Substitutions at a nanobody interface with a Mesorhizobium repressor

The starting nanobody lay against a transcriptional repressor from Mesorhizobium sp. VK22E, mostly on its loops. None of these binders was made or assayed; all structures and outcomes are computational predictions.

Target sequence: MIFRPTDEKPSSCSQKLTRNQRLVLEAIEQATRPIGAYDILKKLHSLGLRSPIQVYRATEKLIAYGTIHRVEKLNAFVPCSHLHPQGRHLTVLAVCDCCGKVMELHDGAMEKEINQLAGRANLTVTDSTLEVNVLCADCAGR

Starting nanobody, numbered sequentially along the chain: EVQLVESGGGVVQPGGSLRLSCVASRISISYSGMAWYRQTPGNQRDWLATITIFGRTRYADSVKGRFTVSRDNAKNTVYLQMNSLRPEDTALYYCRDGFTSYWGQGTLVTVSS

Backbone model:
Amino acid sequence: MIFRPTDEKPSSCSQKLTRNQRLVLEAIEQATRPIGAYDILKKLHSLGLRSPIQVYRATEKLIAYGTIHRVEKLNAFVPCSHLHPQGRHLTVLAVCDCCGKVMELHDGAMEKEINQLAGRANLTVTDSTLEVNVLCADCAGR
Amino acid sequence: EVQLVESGGGVVQPGGSLRLSCVASRISISYSGMAWYRQTPGNQRDWLATITIFGRTRYADSVKGRFTVSRDNAKNTVYLQMNSLRPEDTALYYCRDGFTSYWGQGTLVTVSS
């Protein structure tokens, strides 16, 4: 019996985005650094996005599609790297709170441990994100 | 294009004070740590001070107790308050965020009697 989880999140190529979703995704991808909703709105104001709720609605869908991650400690978004195997539900976001760099990490052993923990409580993990405070190499020694 | 523009340098006597400013454009500094550096002719740039995204500060030993870094995210600006200036502090001063790979023009501080 082969267990084959469904794709956790579609890529941007496999999902048709609304105009607002596309504009928000492009703004996040083009920022080359974490960017928050108000700065996205500022960039897109001339293109018809007038309120933060329009940005938040778009980011909510983009997160569900797996094209961006919300970084809670920065109140900002980053593009998803898409370097992890399909069917994985644990994303680790390593955040350097010195400089603001964010690295997306995946580890099958950690994911297995999280699933086993949830299973002991009779829970099934559908998605999880772990934010970890780090000091990146560039900021070490400063 | 992201730009970080330093200002506030000038000529001051030993023991004097200056406040440098670093204004960012086209990005918000709210999502980045910021740092100050200085350079004398013929030498590498020396790190002086860092202020993290959340406001924690660190200083090089050579300036600790005399220089204070601060940030005003609403103005998209970072400051370096320099007190008790010495001739050795004469240099071109630069700011950087954690993402920018190039240097601006800097602002010149000259400490001489």

The binder's G33 and I53 formed backbone hydrogen bonds with the target's D97–C99 loop, while F54 rested on target K73 and D97. In CDR1, Y31 packed around target P34 and hydrogen-bonded to target D39. In CDR3, F99 lay across target R33, P34, G100 and K101. The binder's Y37, W47 and R58 gathered around the target's terminal R142. Each variant below is compared with the template, the best design up to that point, and all substitutions are in the binder.

1. The variant with Y31D, T52R and T100F was predicted to bind far more weakly. It had no reliable pose, so its contacts could not be read. Removing the Y31 ring from target P34 while crowding target C98 with arginine may have been too disruptive, but the effects could not be separated.

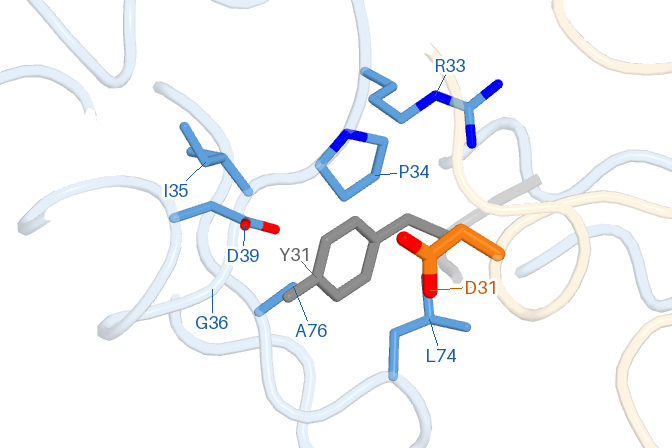
Y31D near target R33, P34 and D39, with the old side chain gray, the new one orange and target residues blue. Throughout, dashed lines are the polar contacts of just the one model drawn; some don't hold up in repeat predictions, and the text doesn't count them.

2. S28K, S32R and I53W together ranked far worse, and the model found no convincing placement. The binder's S32 and I53 had both hydrogen-bonded to the backbone of the target's D97–C99 loop. Much larger side chains may have prevented that close approach.

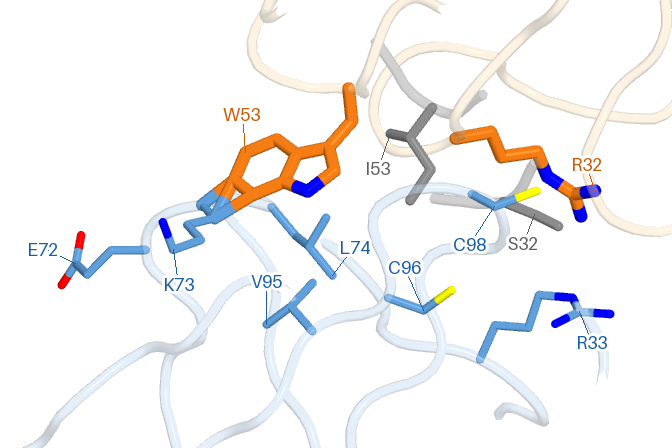
I53W and S32R, with target R33, K73, L74 and C98.

3. Combining Y31D, G98H and T100F was predicted to boost binding, and all three entered the template. D31 exchanged the tyrosine's contacts for a salt bridge and a backbone hydrogen bond with target R33. In CDR3, H98 reached target C139 and R142, where glycine had no side chain to offer, and F100 packed against target T32 and R33. This variant differed from the first only in carrying G98H instead of T52R, so Y31D and T100F were tolerable in the right setting.

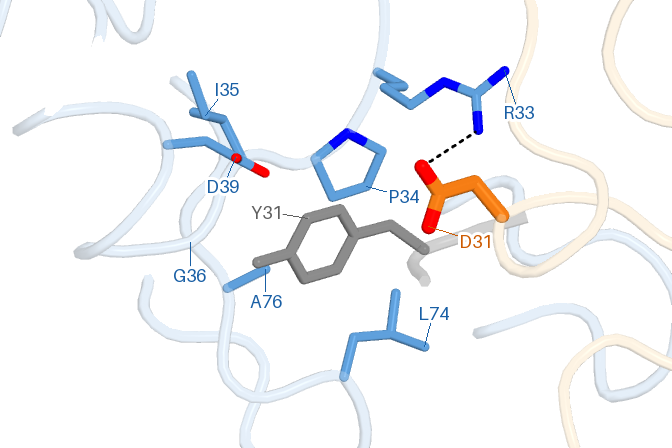
Y31D, with target R33, P34, G36 and D39.

4. With D31E, T52S and S101G, the binder was less likely to bind, by the model. E31 kept the salt bridge to target R33 but lost the backbone hydrogen bond and lay near the target's negative D39. S52 still touched target C98, while binder F54 slipped off target D97. The longer acid may have fitted less well, though it was not tested alone.

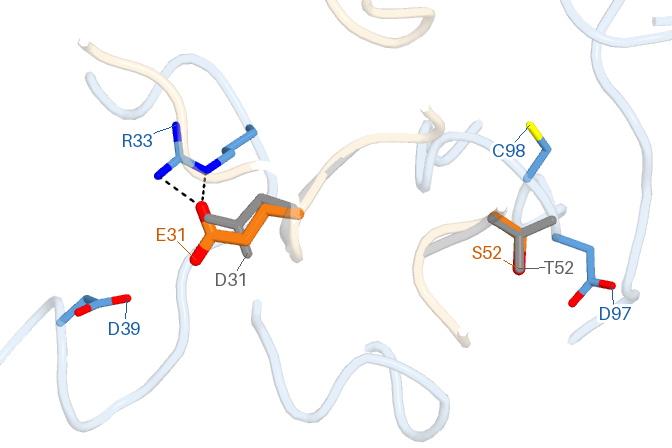
D31E and T52S, with target R33, D39, D97 and C98.

5. I29V, T52R and S101G left predicted binding about the same, and the template stood. Threonine had touched only target C98, whereas R52 also reached target D97 and L135 and hydrogen-bonded to the backbone of target R142. Meanwhile, binder F54 lost contact with target D97, and binder H98 with target R142, perhaps cancelling the gain. Neither V29 nor G101 held a steady contact.

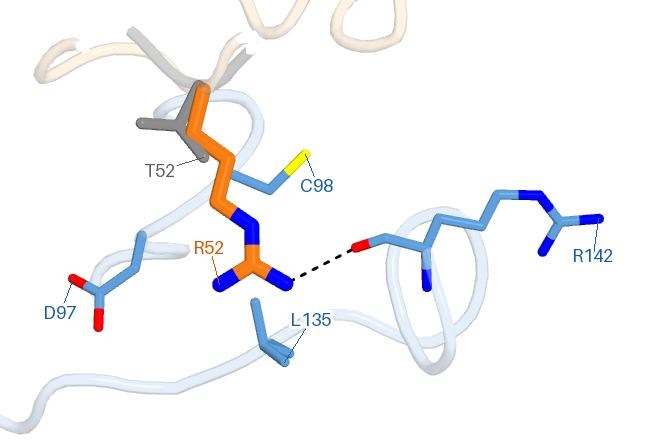
T52R, with target D97, C98, L135 and R142.

6. Introducing I27D, S32Y and F54W was predicted to diminish binding sharply, leaving no dependable pose. The binder's S32 had sat at the edge of target C98 and C99, and its F54 already covered target K73, L74 and D97. Either site may have lacked room for a bigger side chain.

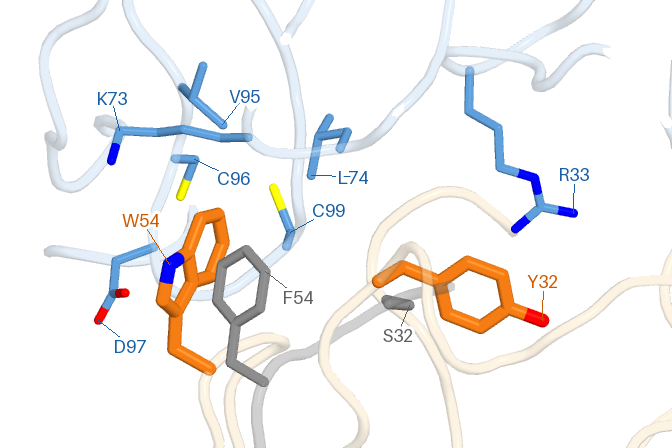
F54W and S32Y, with target R33, K73, L74 and C99.

7. The variant carrying S28D, T52R and R96F was predicted to bind more tightly and became the template. R52 made the same contacts as in variant 5, and binder Y37 regained a hydrogen bond to target R142 that had been lost in variant 3. R96F gave up a salt bridge with target D138 but removed a positive charge near target R142. D28 only grazed target R33. Relief of repulsion may have helped, since F96 itself made no lasting contact.

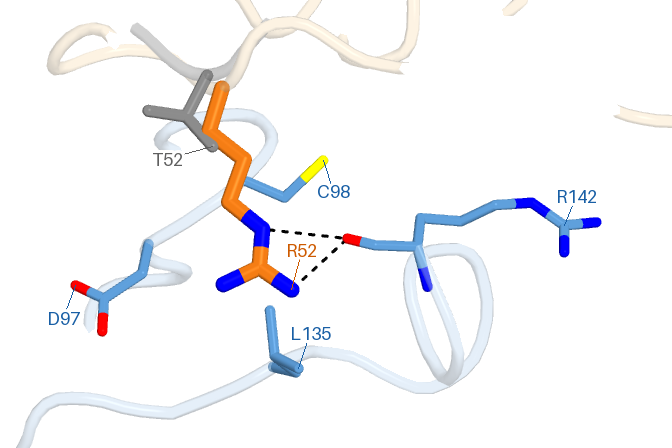
T52R, with target D97, C98, L135 and R142.

8. R52K, I53T and R58D ranked far worse, and no trustworthy complex emerged. The binder's arginines had hydrogen-bonded to the backbone of target R142 and G141. Lysine offers fewer hydrogen-bond donors, and aspartate cannot donate to a backbone carbonyl. Threonine also offered less nonpolar surface to the target's D97–C99 loop.

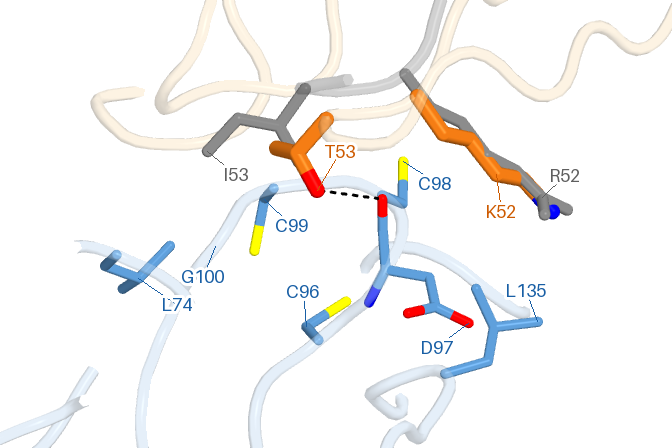
I53T and R52K, with target D97, C98, C99 and L135.

9. By the model, D28H, I53K and F54Y made the nanobody much less likely to bind. Its position on the target became uncertain. D28 had been peripheral, so the likelier causes were a charge replacing I53 against target C98 and C99, or a hydroxyl added to the F54 ring beside target L74.

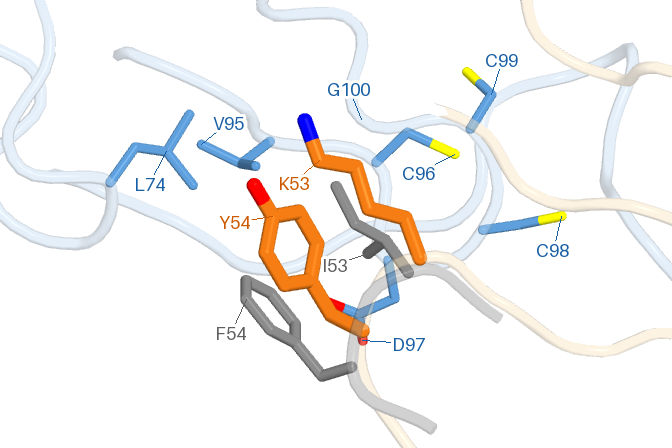
I53K and F54Y, with target L74, D97, C98 and C99.

10. R56K, T57L and F100T ranked better and were carried forward. Binder positions 56 and 57 had no steady target contact before or after. Restoring threonine at binder position 100 gave up packing on target T32 and R33, and binder D31 lost its salt bridge, while binder F99 gained contact with target C99. These contacts do not readily explain the improvement.

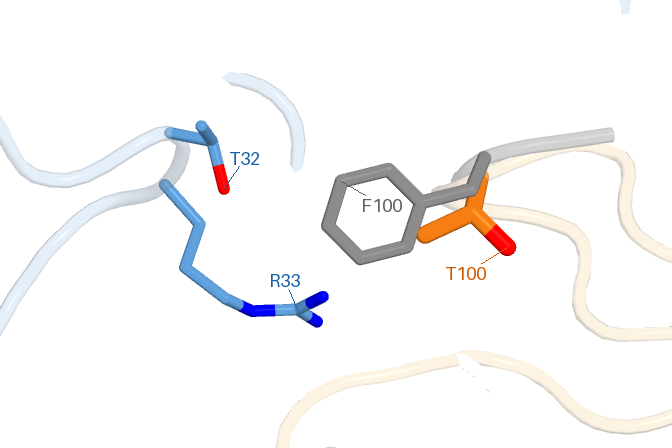
F100T, with target T32 and R33.

11. F54Y, R58S and F99W were predicted to diminish binding greatly, and the model could not settle on a pose. The binder's F99 had fitted between target R33 and P34 on one side and target C99, G100 and K101 on the other, where tryptophan may have been too large. Serine was probably too short to replace binder R58 against target R142.

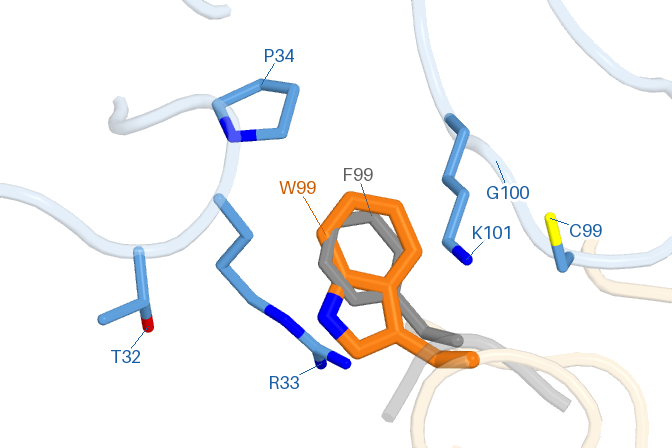
F99W, with target R33, P34, C99, G100 and K101.

12. A variant with R52D, I53F and H98G was predicted to bind much more weakly and had no credible pose. All three original residues had packed on target C98. The substitutions put an acid near target D97, enlarged the binder's I53 and removed the ring that had reached target C139 and R142, any of which could have hurt.

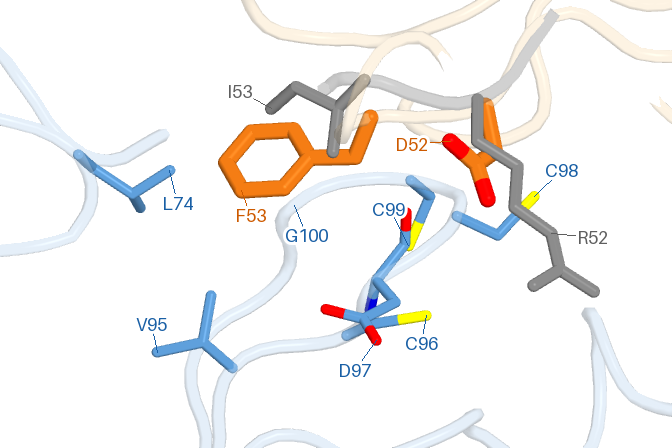
I53F and R52D, with the variant laid onto the template's pose beside target D97, C98 and C99.

13. S32R, F54L and H98F ranked far worse. Here the complex could still be read: binder R32 brought its positive charge close to target R33, and L54 kept contact with target K73 but lost target L74. F98 touched the same residues as histidine, and binder D31 recovered its salt bridge. Repulsion and reduced packing are plausible causes, although the loss of histidine's polar groups may also have mattered.

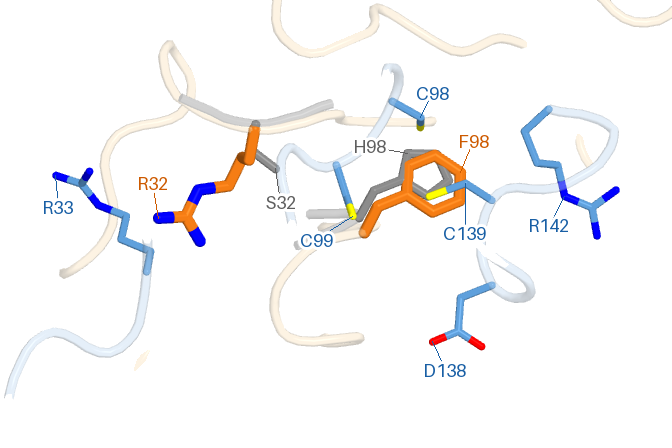
H98F and S32R, with target R33, C98, C139 and R142.

14. With G33L, I53M and F99H, the nanobody was far less likely to bind, by the model, which gave no firm placement. The binder's G33 and I53 had both hydrogen-bonded backbone to backbone with target C98. A side chain replacing glycine could have obstructed that pairing, while H99 offered a smaller, more polar ring than phenylalanine.

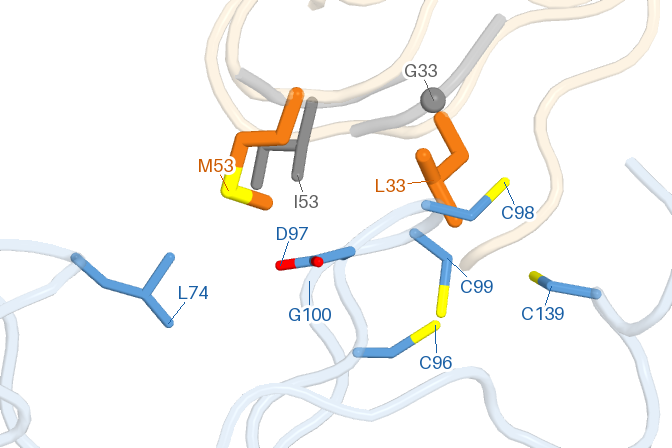
I53M and G33L, with the variant laid onto the template's pose beside target D97, C98 and C99.

15. D31W, R52W and F99M were predicted to bind far more weakly, with no reliable pose to inspect. Bulky rings replaced charged binder residues that had hydrogen-bonded to target R33 and R142. Methionine also removed the flat surface that had lain against target P34, so several anchors may have been disturbed at once.

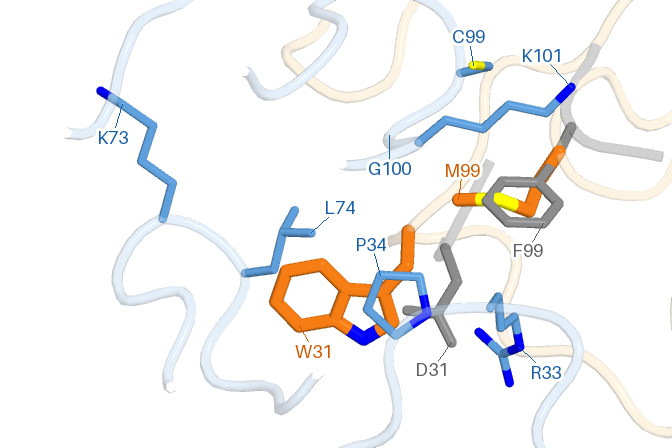
F99M and D31W, with target R33, P34, G100 and K101.

The best design was variant 10, which ranked far better than the start and had a confidently predicted interface. It carried S28D, Y31D, T52R, R56K, T57L, R96F and G98H.

Final sequence: EVQLVESGGGVVQPGGSLRLSCVASRIDISDSGMAWYRQTPGNQRDWLATIRIFGKLRYADSVKGRFTVSRDNAKNTVYLQMNSLRPEDTALYYCFDHFTSYWGQGTLVTVSS

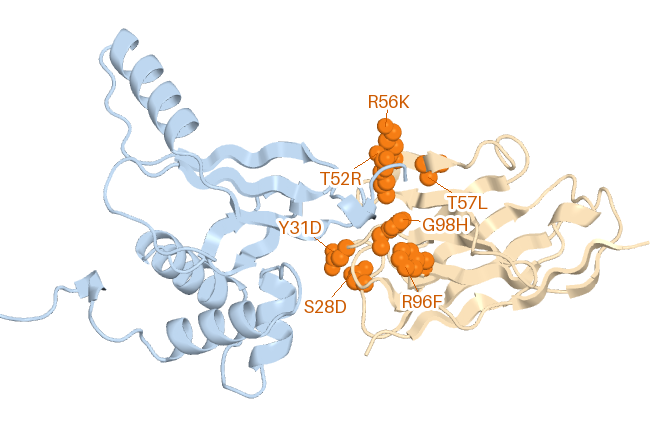
The whole final complex, with the target pale blue, the binder pale orange and side chains that differ from the start as orange spheres.

Against this target, the predictions favor a close backbone fit to its C98, supplied by glycine at binder position 33 and isoleucine at 53. They favor phenylalanine at binder position 54, against target K73 and L74, and at 99, between target P34 and K101. Around the target's terminal R142, they favor binder arginines at 52 and 58 and histidine at 98, supported by framework Y37 and W47. Aspartate at binder position 31 suited target R33, although it stayed near target D39 and its salt bridge was dispensable.

The changes to avoid appear to be bulky or positive side chains at binder position 32 and replacements for I53, F54, R58 or F99, or for R52 once installed. Every variant with such a change ranked far worse. Because substitutions always came in groups, these preferences remain inferences about the individual positions.